Residue replacements in a minibinder designed against a bacterial stage 0 sporulation protein A homolog

Target sequence: MKWRERNMKKKPDKKIMLVDDSPIMLRNIKNILDRKYEVFLTTSGQQALKAIPEKEPDVVVLDYKMPDLDGKAVFEEMQKDEYMKNIPVIFLTSVSDSKTIQSILALKPAGYILKPPDKDKVLETIQEALRKK

Starting binder sequence: NPFAEFLEELKREGGGSEGGKRKRIKALIEFFERQQKIFERMREEFKKSGNEEGFEEYEKERRRFIEEFIKAMWELYRAMDN

Backbone model:
């Protein structure tokens, strides 16, 4: 009898959407999250905006700098929608200049993660965003 | 930690008013930009010397400084909303 089954194969009850145009970045963050969360991957802001209403993520981890539709634009589109505006957004950024940091903070996100992502920081930031809900 | 000392000084000098909080934000940004220039000069020195171990330690310290700056800015922005 599989006495470990209840502890090893539990389906995650929280859903995280990752939005980043780098497949390597998506894979790295997904590997951190897979044991705790159901993870959806998107490779552009446009794909993310189409997928969010369908997948209904509990948190969106959103790359700030992306081609075409960047993280700021995605966030602002989410704020226009009655459903999406309530989803916590964590920005993922490699940017370290003060102007960009001010722009991110002015959006009042649920959190941020500096690239390259640290496992403990990723987990803590997502847990805090979920708790705030 | 000179950043922690700077933050304590800002708390002592700034008022609880909206103007005082904006003044602290401006001071924090100016402090950050000044330190970023120092980090950039250090980066150039490590490149010239070829000191890979020193460069790795420098990058670790720079990342930590950026994290502390963002945390401090975050706290000030939250205080402005409440």
């Amino acid at each position: 009898m599989k006495w470990r089954e209840r502890n090893m194969k539990k389906k995650p009850d929280k859903k995280i959407m990752l939005v980043d145009d780098s497949p390597i970045m998506l894979r790295n963050i997904k590997n951190i999250l897979d044991r705790k969360y159901e993870v959806f991957l998107t490779t552009s802001g446009q794909q993310a905006l189409k997928a969010i209403p369908e997948k209904e993520p509990d948190v969106v981890v959103l790359d700030y700098k992306m081609p075409d539709l960047d993280g700021k634009a995605v966030f602002e589109e989410m704020q226009k929608d009655e459903y999406m505006k309530n989803i916590p957004v964590i920005f993922l950024t490699s940017v370290s200049d003060s102007k960009t940091i001010q722009s991110i903070l002015a959006l009042k996100p649920a959190g941020y993660i500096l690239k390259p992502p640290d496992k403990d920081k990723v987990l803590e930031t997502i847990q805090e965003a979920l708790r705030k809900k | 930690n000179p950043f922690a000392e700077f933050l304590e000084e800002l708390k002592r000098e700034g008022g609880g008013s909206e103007g005082g909080k904006r003044k602290r934000i401006k001071a924090l940004i100016e402090f950050f930009e000044r330190q970023q220039k120092i980090f950039e000069r250090m980066r150039e020195e490590f490149k010239k010397s070829g000191n890979e171990e020193g460069f790795e330690e420098y990058e670790k310290e720079r990342r930590r400084f950026i994290e502390e700056f963002i945390k401090a800015m975050w706290e000030l922005y939250r205080a402005m909303d409440n």

The site on the target, a stage 0 sporulation protein A homolog, ran from Val95 to Pro116 and comprised a helix bearing Ile101 and Leu105, a strand bearing Tyr112 and Leu114, and adjoining loops. The 82-residue binder faced it with its second and third helices. Below, residues numbered above 82 belong to the target and all others to the binder. All structures and binding outcomes were computed, not measured. Each mutant was made from, and compared with, the best design up to that point, termed the parent sequence.

The first mutant was I29H+Y77R. Binder Ile29 had packed against target Gln102, and Tyr77 against Leu105. The modelled interaction got weaker. His29 formed hydrogen bonds with Ser98 and Gln102, but Arg77 only grazed Gln102, Leu105 and Ala106. The new bonds evidently did not compensate for other changes, although neither replacement could be blamed alone.

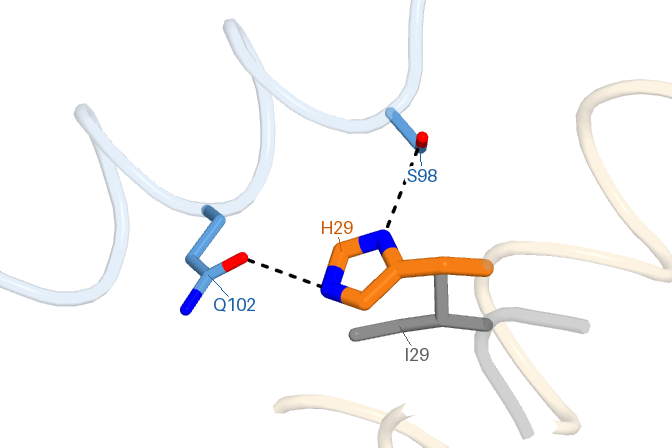
I29H beside target Ser98 and Gln102, with the old side chain in gray, the new one in orange and target residues in blue. In every panel, a dashed line is a polar contact in that particular model; some don't hold up in repeat predictions, and the text doesn't count them.

In I70A+M73E, the replaced Ile70 had rested on target Ile101 and Tyr112, while Met73 had brushed Gln102 and Leu105. This mutant was predicted to bind far more weakly, and no reliable complex emerged. Alanine probably left a gap over the hydrophobic patch, and glutamate would have brought a charge to its edge.

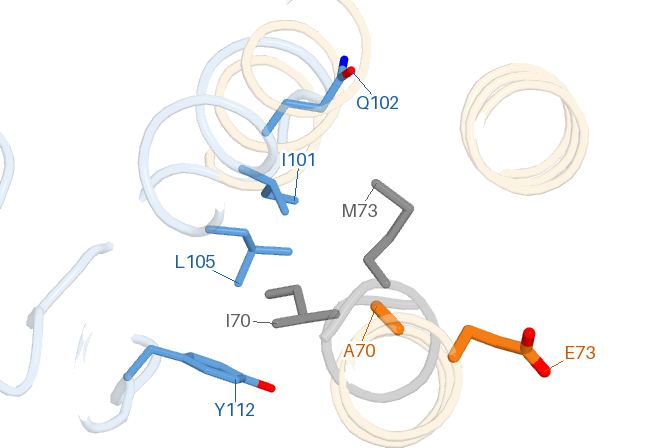
I70A+M73E, overlaid on the parent pose, with target Ile101, Gln102, Leu105 and Tyr112.

A27K+I70R changed Ala27, which had no persistent target contact, and Ile70, the partner of Ile101 and Tyr112. The predicted effect was strongly negative, with no dependable placement of the binder. Arginine was the likelier cause, since burying its charge among nonpolar side chains would be costly.

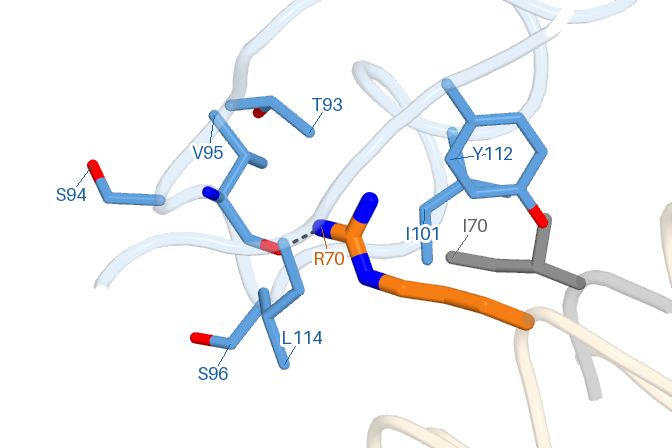
I70R with target residues including Val95, Ile101, Tyr112 and Leu114.

F69K+W74F altered two aromatic residues of the third helix. Phe69 had contacted target Ile101, and Trp74 had spanned Leu105 and the stretch from Pro109 to Tyr112. The pair was predicted to impair binding severely, leaving the binding mode uncertain. Phenylalanine preserved a ring at position 74, so suspicion fell mainly on the charged lysine next to Ile101.

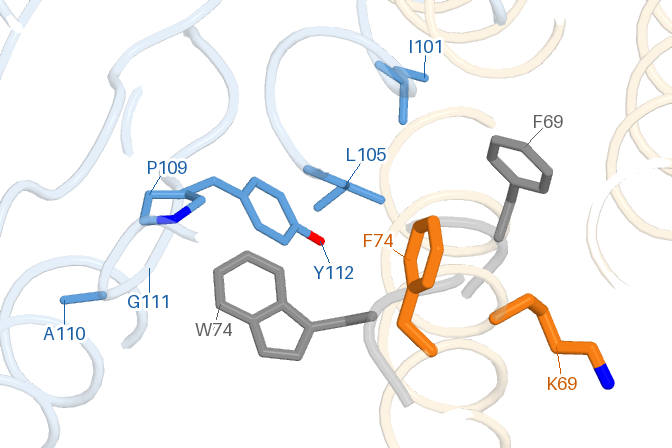
F69K+W74F, overlaid on the parent pose, with target Ile101, Leu105 and Pro109 to Tyr112.

F69W+I70L+K71Y+W74L replaced the same two aromatics, Ile70 over Ile101 and Tyr112, and Lys71, which lacked a stable contact. Predicted binding was essentially unchanged, and the parent sequence was retained. Trp69 stayed on Ile101, Leu70 additionally reached Leu114, and Tyr71 made a backbone hydrogen bond with Tyr112. Leu74 covered Leu105, Pro109 and Tyr112, while the salt bridge from Asp81 to target Lys108 disappeared. The patch seemed to accept different side chains of substantial hydrophobic bulk.

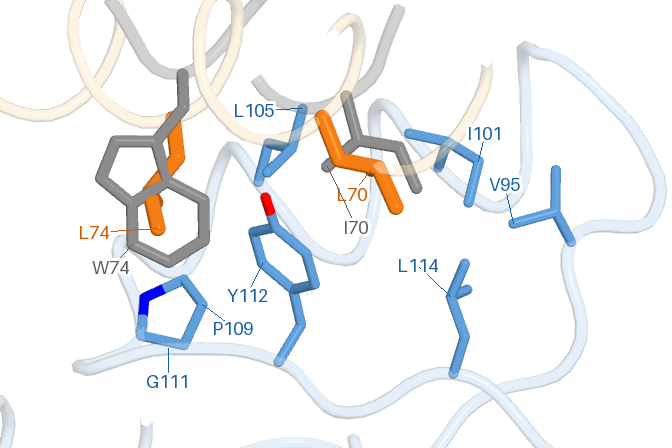
I70L and W74L with target residues including Ile101, Leu105, Pro109, Tyr112 and Leu114.

The next mutant, I66V+W74P, involved Ile66, which had lain against target Ser96 and Leu114, and the broadly contacting Trp74. It was expected to be a much weaker binder and yielded no credible complex. Both replacements removed nonpolar surface, and proline probably also distorted the third helix.

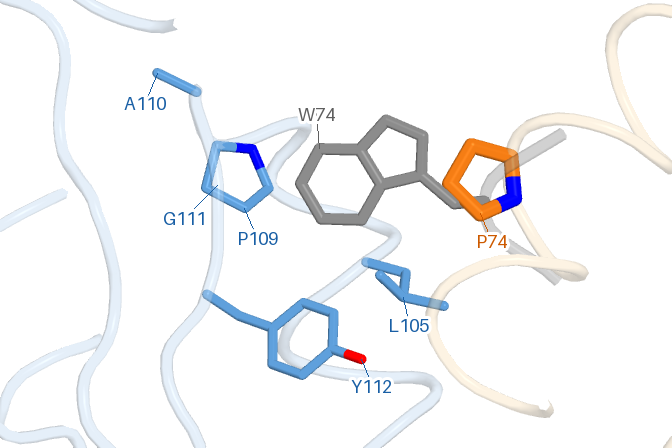
W74P, overlaid on the parent pose, with target Leu105 and Pro109 to Tyr112.

Q36N+I70R shortened Gln36, which had just reached target Ser96, and again replaced the isoleucine on Ile101 and Tyr112. The modelled interaction got much weaker, and the binder's position was unresolved. A similar result with a different accompanying replacement strengthened the inference that position 70 did not accommodate arginine.

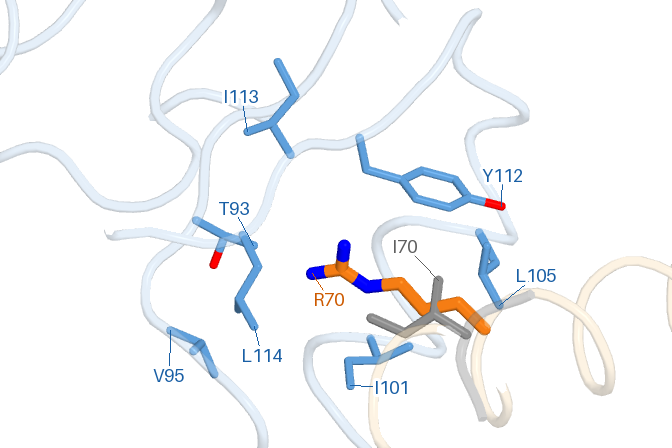
I70R with target residues including Val95, Ile101, Leu105, Tyr112 and Leu114.

I29V+F32D+E67R+Y77F affected both contacting helices. The original residues had touched target Gln102, Ser98, Leu114 and Leu105, respectively. Together the replacements were predicted to impair binding greatly, and no trustworthy arrangement was found. Exchanging the Phe32 ring for a small carboxylate was a plausible cause, but the other changes could not be excluded.

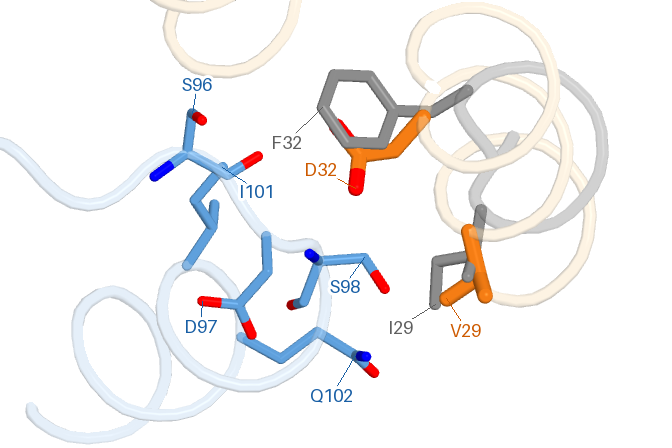
I29V and F32D, overlaid on the parent pose, with target Ser96, Asp97, Ser98, Ile101 and Gln102.

F32T+W74V introduced β-branched residues in place of Phe32, which had leaned on target Ser98, and Trp74, which had covered Leu105 and Pro109 to Tyr112. The predicted effect was markedly negative, without a well-defined complex. Threonine and valine were probably too short to fill these spaces, and both are relatively poor helix formers.

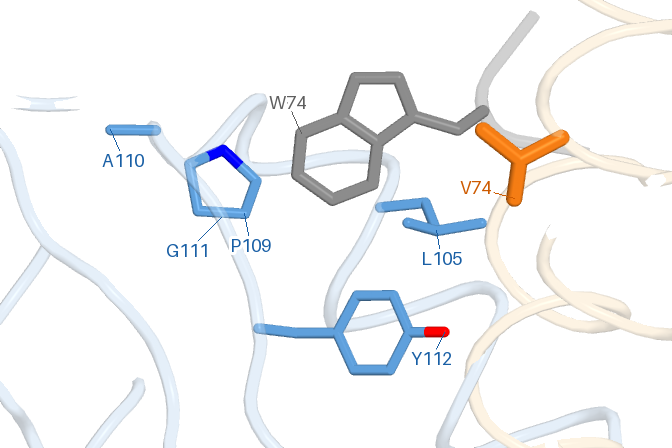
W74V, overlaid on the parent pose, with target Leu105 and Pro109 to Tyr112.

I70L+Y77R combined replacements of the residue on Ile101 and Tyr112 and of the tyrosine on Leu105. The modelled interaction remained about as strong, so the parent sequence stood. Leu70 kept both contacts, and Arg77 this time packed against Leu105, presumably through its aliphatic stem. Arginine thus appeared tolerable at position 77, which suggested that His29 had contributed to the first mutant's decline.

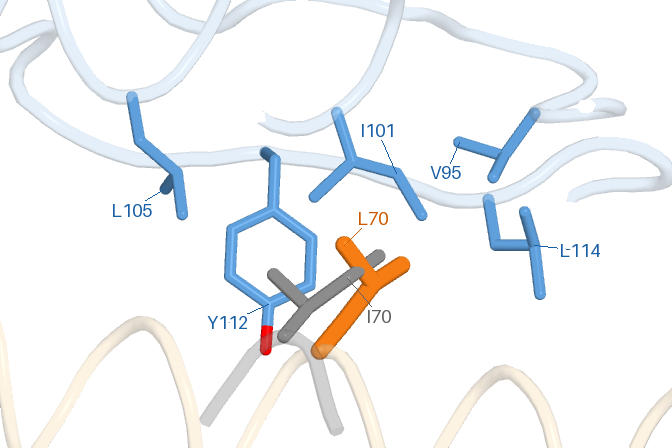
I70L with target Val95, Ile101, Leu105, Tyr112 and Leu114.

In F69Y+D81M, Phe69 had packed against target Ile101, and Asp81 had formed the salt bridge with Lys108. The mutant was predicted to bind much more weakly and could not be placed with confidence. A poorly accommodated hydroxyl at position 69 may have been responsible. Methionine also ruled out the salt bridge, but that had been lost in an earlier mutant without a net penalty.

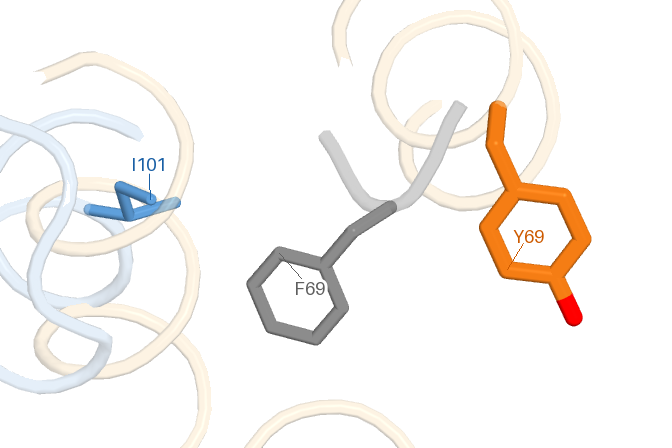
F69Y, overlaid on the parent pose, with target Ile101.

E33M+I70M placed methionine at Glu33, which had packed against and hydrogen-bonded to target Ser98, and at Ile70, over Ile101 and Tyr112. The combination was predicted to improve binding and became the parent sequence. Met33 scarcely reached Ser98, whereas Met70 contacted Val95, Ile101, Tyr112 and Leu114. Ile66 shifted from Ser96 to Val95, Tyr77 gained a backbone hydrogen bond with Lys108, and the Asp81 salt bridge was lost. The longer, flexible side chain at position 70 probably fitted the patch more fully, although it was not tested alone.

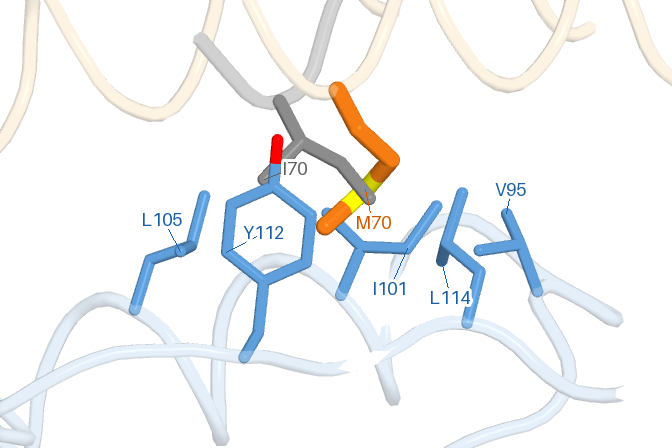
I70M with target Val95, Ile101, Leu105, Tyr112 and Leu114.

I66W+E67K+F69V+R78W followed. In the new parent sequence, Ile66 had contacted target Val95, Glu67 had skimmed Leu114, Phe69 had rested on Ile101, and Arg78 had sat near the like-charged Lys132. The mutant was expected to be a far weaker binder. Trp66 nevertheless touched Val95 to Ser98 and Ile101 and hydrogen-bonded to the Ser96 backbone; Lys67 met Leu114, Val69 remained on Ile101, and Trp78 hardly reached Lys132. However, Arg63 lost its hydrogen bonds to the backbone of Lys115 and Pro116, and Phe32 left Ile101. The bulky tryptophan at position 66 may have gained its contacts by displacing others.

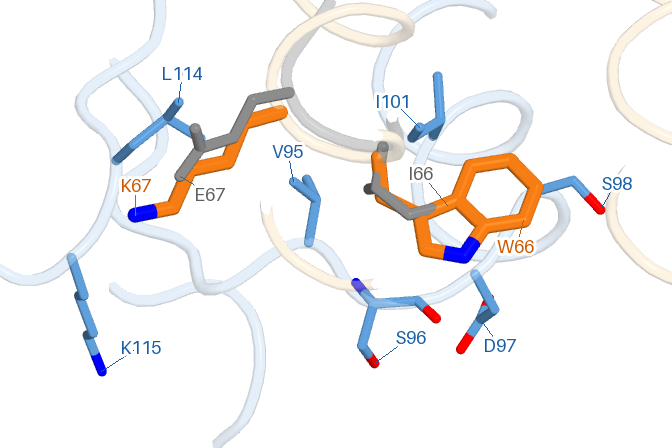
I66W and E67K, with the parent binder overlaid on the new pose, near target Val95 to Ser98, Ile101, Leu114 and Lys115.

R62E+R63Y+F69Y+Y77E replaced Arg62, marginally in contact with target Val95; Arg63, bonded to the Lys115 and Pro116 backbone; Phe69, on Ile101; and Tyr77, on Leu105 and Ala106 with a backbone bond to Lys108. The modelled interaction weakened sharply, and no convincing complex remained. Tyrosine could hardly reproduce arginine's multiple hydrogen bonds, but F69Y recurred here too, so the cause was ambiguous.

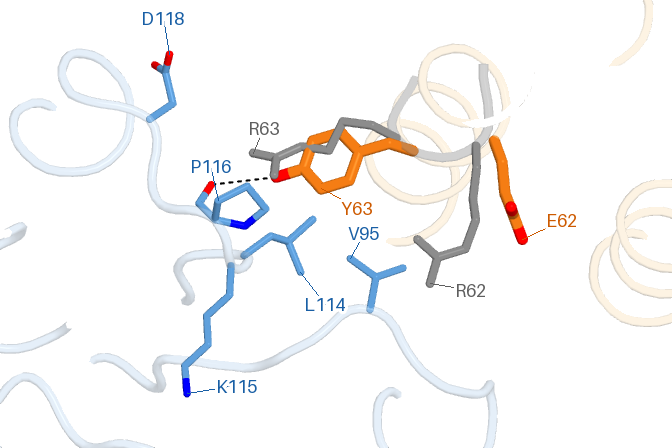
R62E and R63Y with target Val95, Leu114, Lys115, Pro116 and Asp118.

A27R+M33D changed Ala27, still without a lasting target contact, and Met33, which had only grazed Ser98. The predicted effect was positive, and both replacements were carried forward. Asp33 restored a hydrogen bond to Ser98, a plausible source of the gain because a carboxylate readily accepts one from a hydroxyl. Arg27 made no consistent contact, so any contribution from it was unexplained.

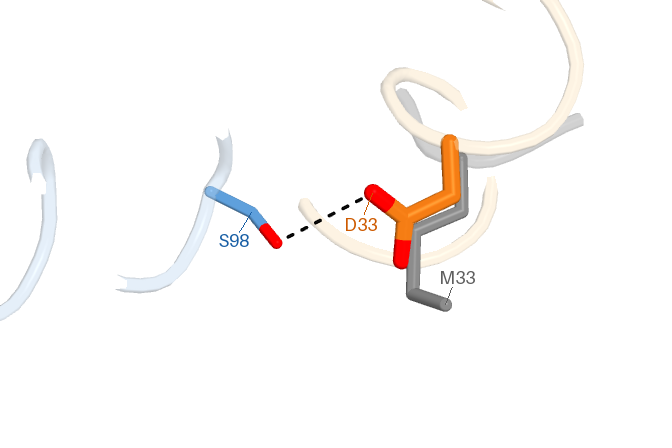
M33D with target Ser98.

G16L+I29V+R63H+M73L involved the noncontacting loop residue Gly16, Ile29 on target Ser98 and Gln102, Arg63 on the Lys115 and Pro116 backbone, and Met73 on Leu105. This mutant was predicted to bind more weakly. Leu16 stayed clear of the target and Leu73 touched Gln102 and Leu105, but Val29 retained only Gln102. His63 packed against Leu114 and Pro116, keeping the hydrogen bond to Lys115 but not to Pro116, and Phe32 and Ile66 both left Val95. The reduced reach at positions 29 and 63 may have loosened the fit.

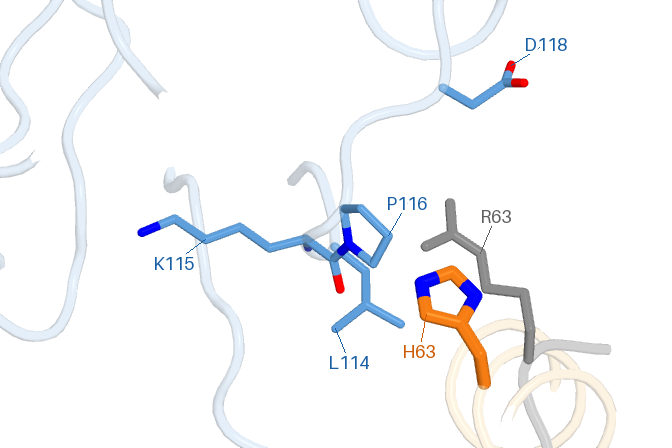
R63H with target Leu114, Lys115, Pro116 and Asp118.

R62H+W74F+R78Q+M80L replaced Arg62, by then without a regular contact; Trp74, over target Leu105 and Pro109 to Tyr112; Arg78, near Lys132; and Met80, which made a backbone hydrogen bond with Lys108. The modelled interaction got stronger, and the mutant was adopted. Phe74 kept the tryptophan's contacts except Pro109, whose backbone now accepted a hydrogen bond from Gln78. Leu80 preserved the bond with Lys108, His62 made no stable contact, and Tyr77 gained packing against Gln102. Relief of charge repulsion at position 78 may have helped, though no replacement was isolated. The tolerance of Phe74 also pointed to lysine as the liability in F69K+W74F.

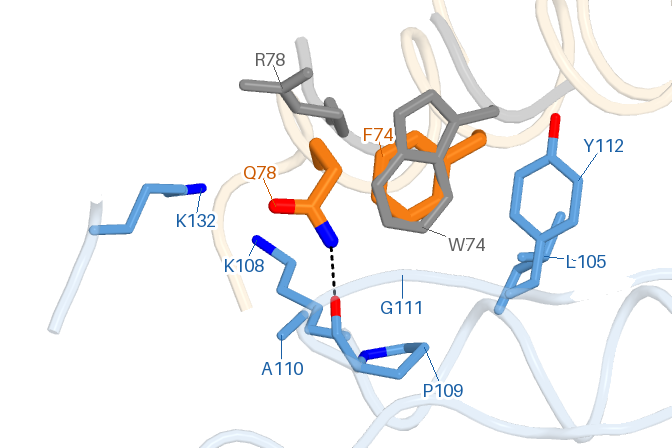
W74F and R78Q with target Leu105, Lys108 to Tyr112 and Lys132.

This last mutant was the best design overall. It carried A27R+E33D+R62H+I70M+W74F+R78Q+M80L relative to the start, had a confidently modelled interface, and was predicted to bind far more tightly than the starting binder.

Final binder sequence: NPFAEFLEELKREGGGSEGGKRKRIKRLIEFFDRQQKIFERMREEFKKSGNEEGFEEYEKEHRRFIEEFMKAMFELYQALDN

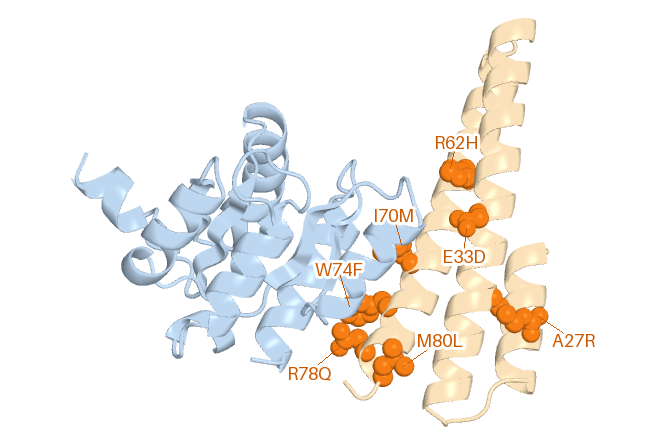
The final complex, with the target in pale blue, the binder in pale orange and side chains differing from the start as orange spheres.

Overall, the predictions favored sizeable hydrophobic side chains from the binder's third helix over target Val95, Ile101, Leu105, Tyr112 and Leu114. Methionine at position 70 and phenylalanine at 74 featured in the best design, with leucine tolerated at both. Position 69 suited phenylalanine or tryptophan, while Ile66, Tyr77 and the second helix's Ile29 and Phe32 completed the packing. At the rim, the models favored side-chain hydrogen bonds from Asp33 to target Ser98, Arg63 to the Lys115 and Pro116 backbone, and neutral Gln78 to the Pro109 backbone; the salt bridge to Lys108 appeared dispensable. With the caveat that replacements were always tested in combination, the predictions argued against alanine or arginine at 70, valine or proline at 74, lysine, tyrosine or valine at 69, tryptophan or valine at 66, small polar residues at 32, and giving up Arg63.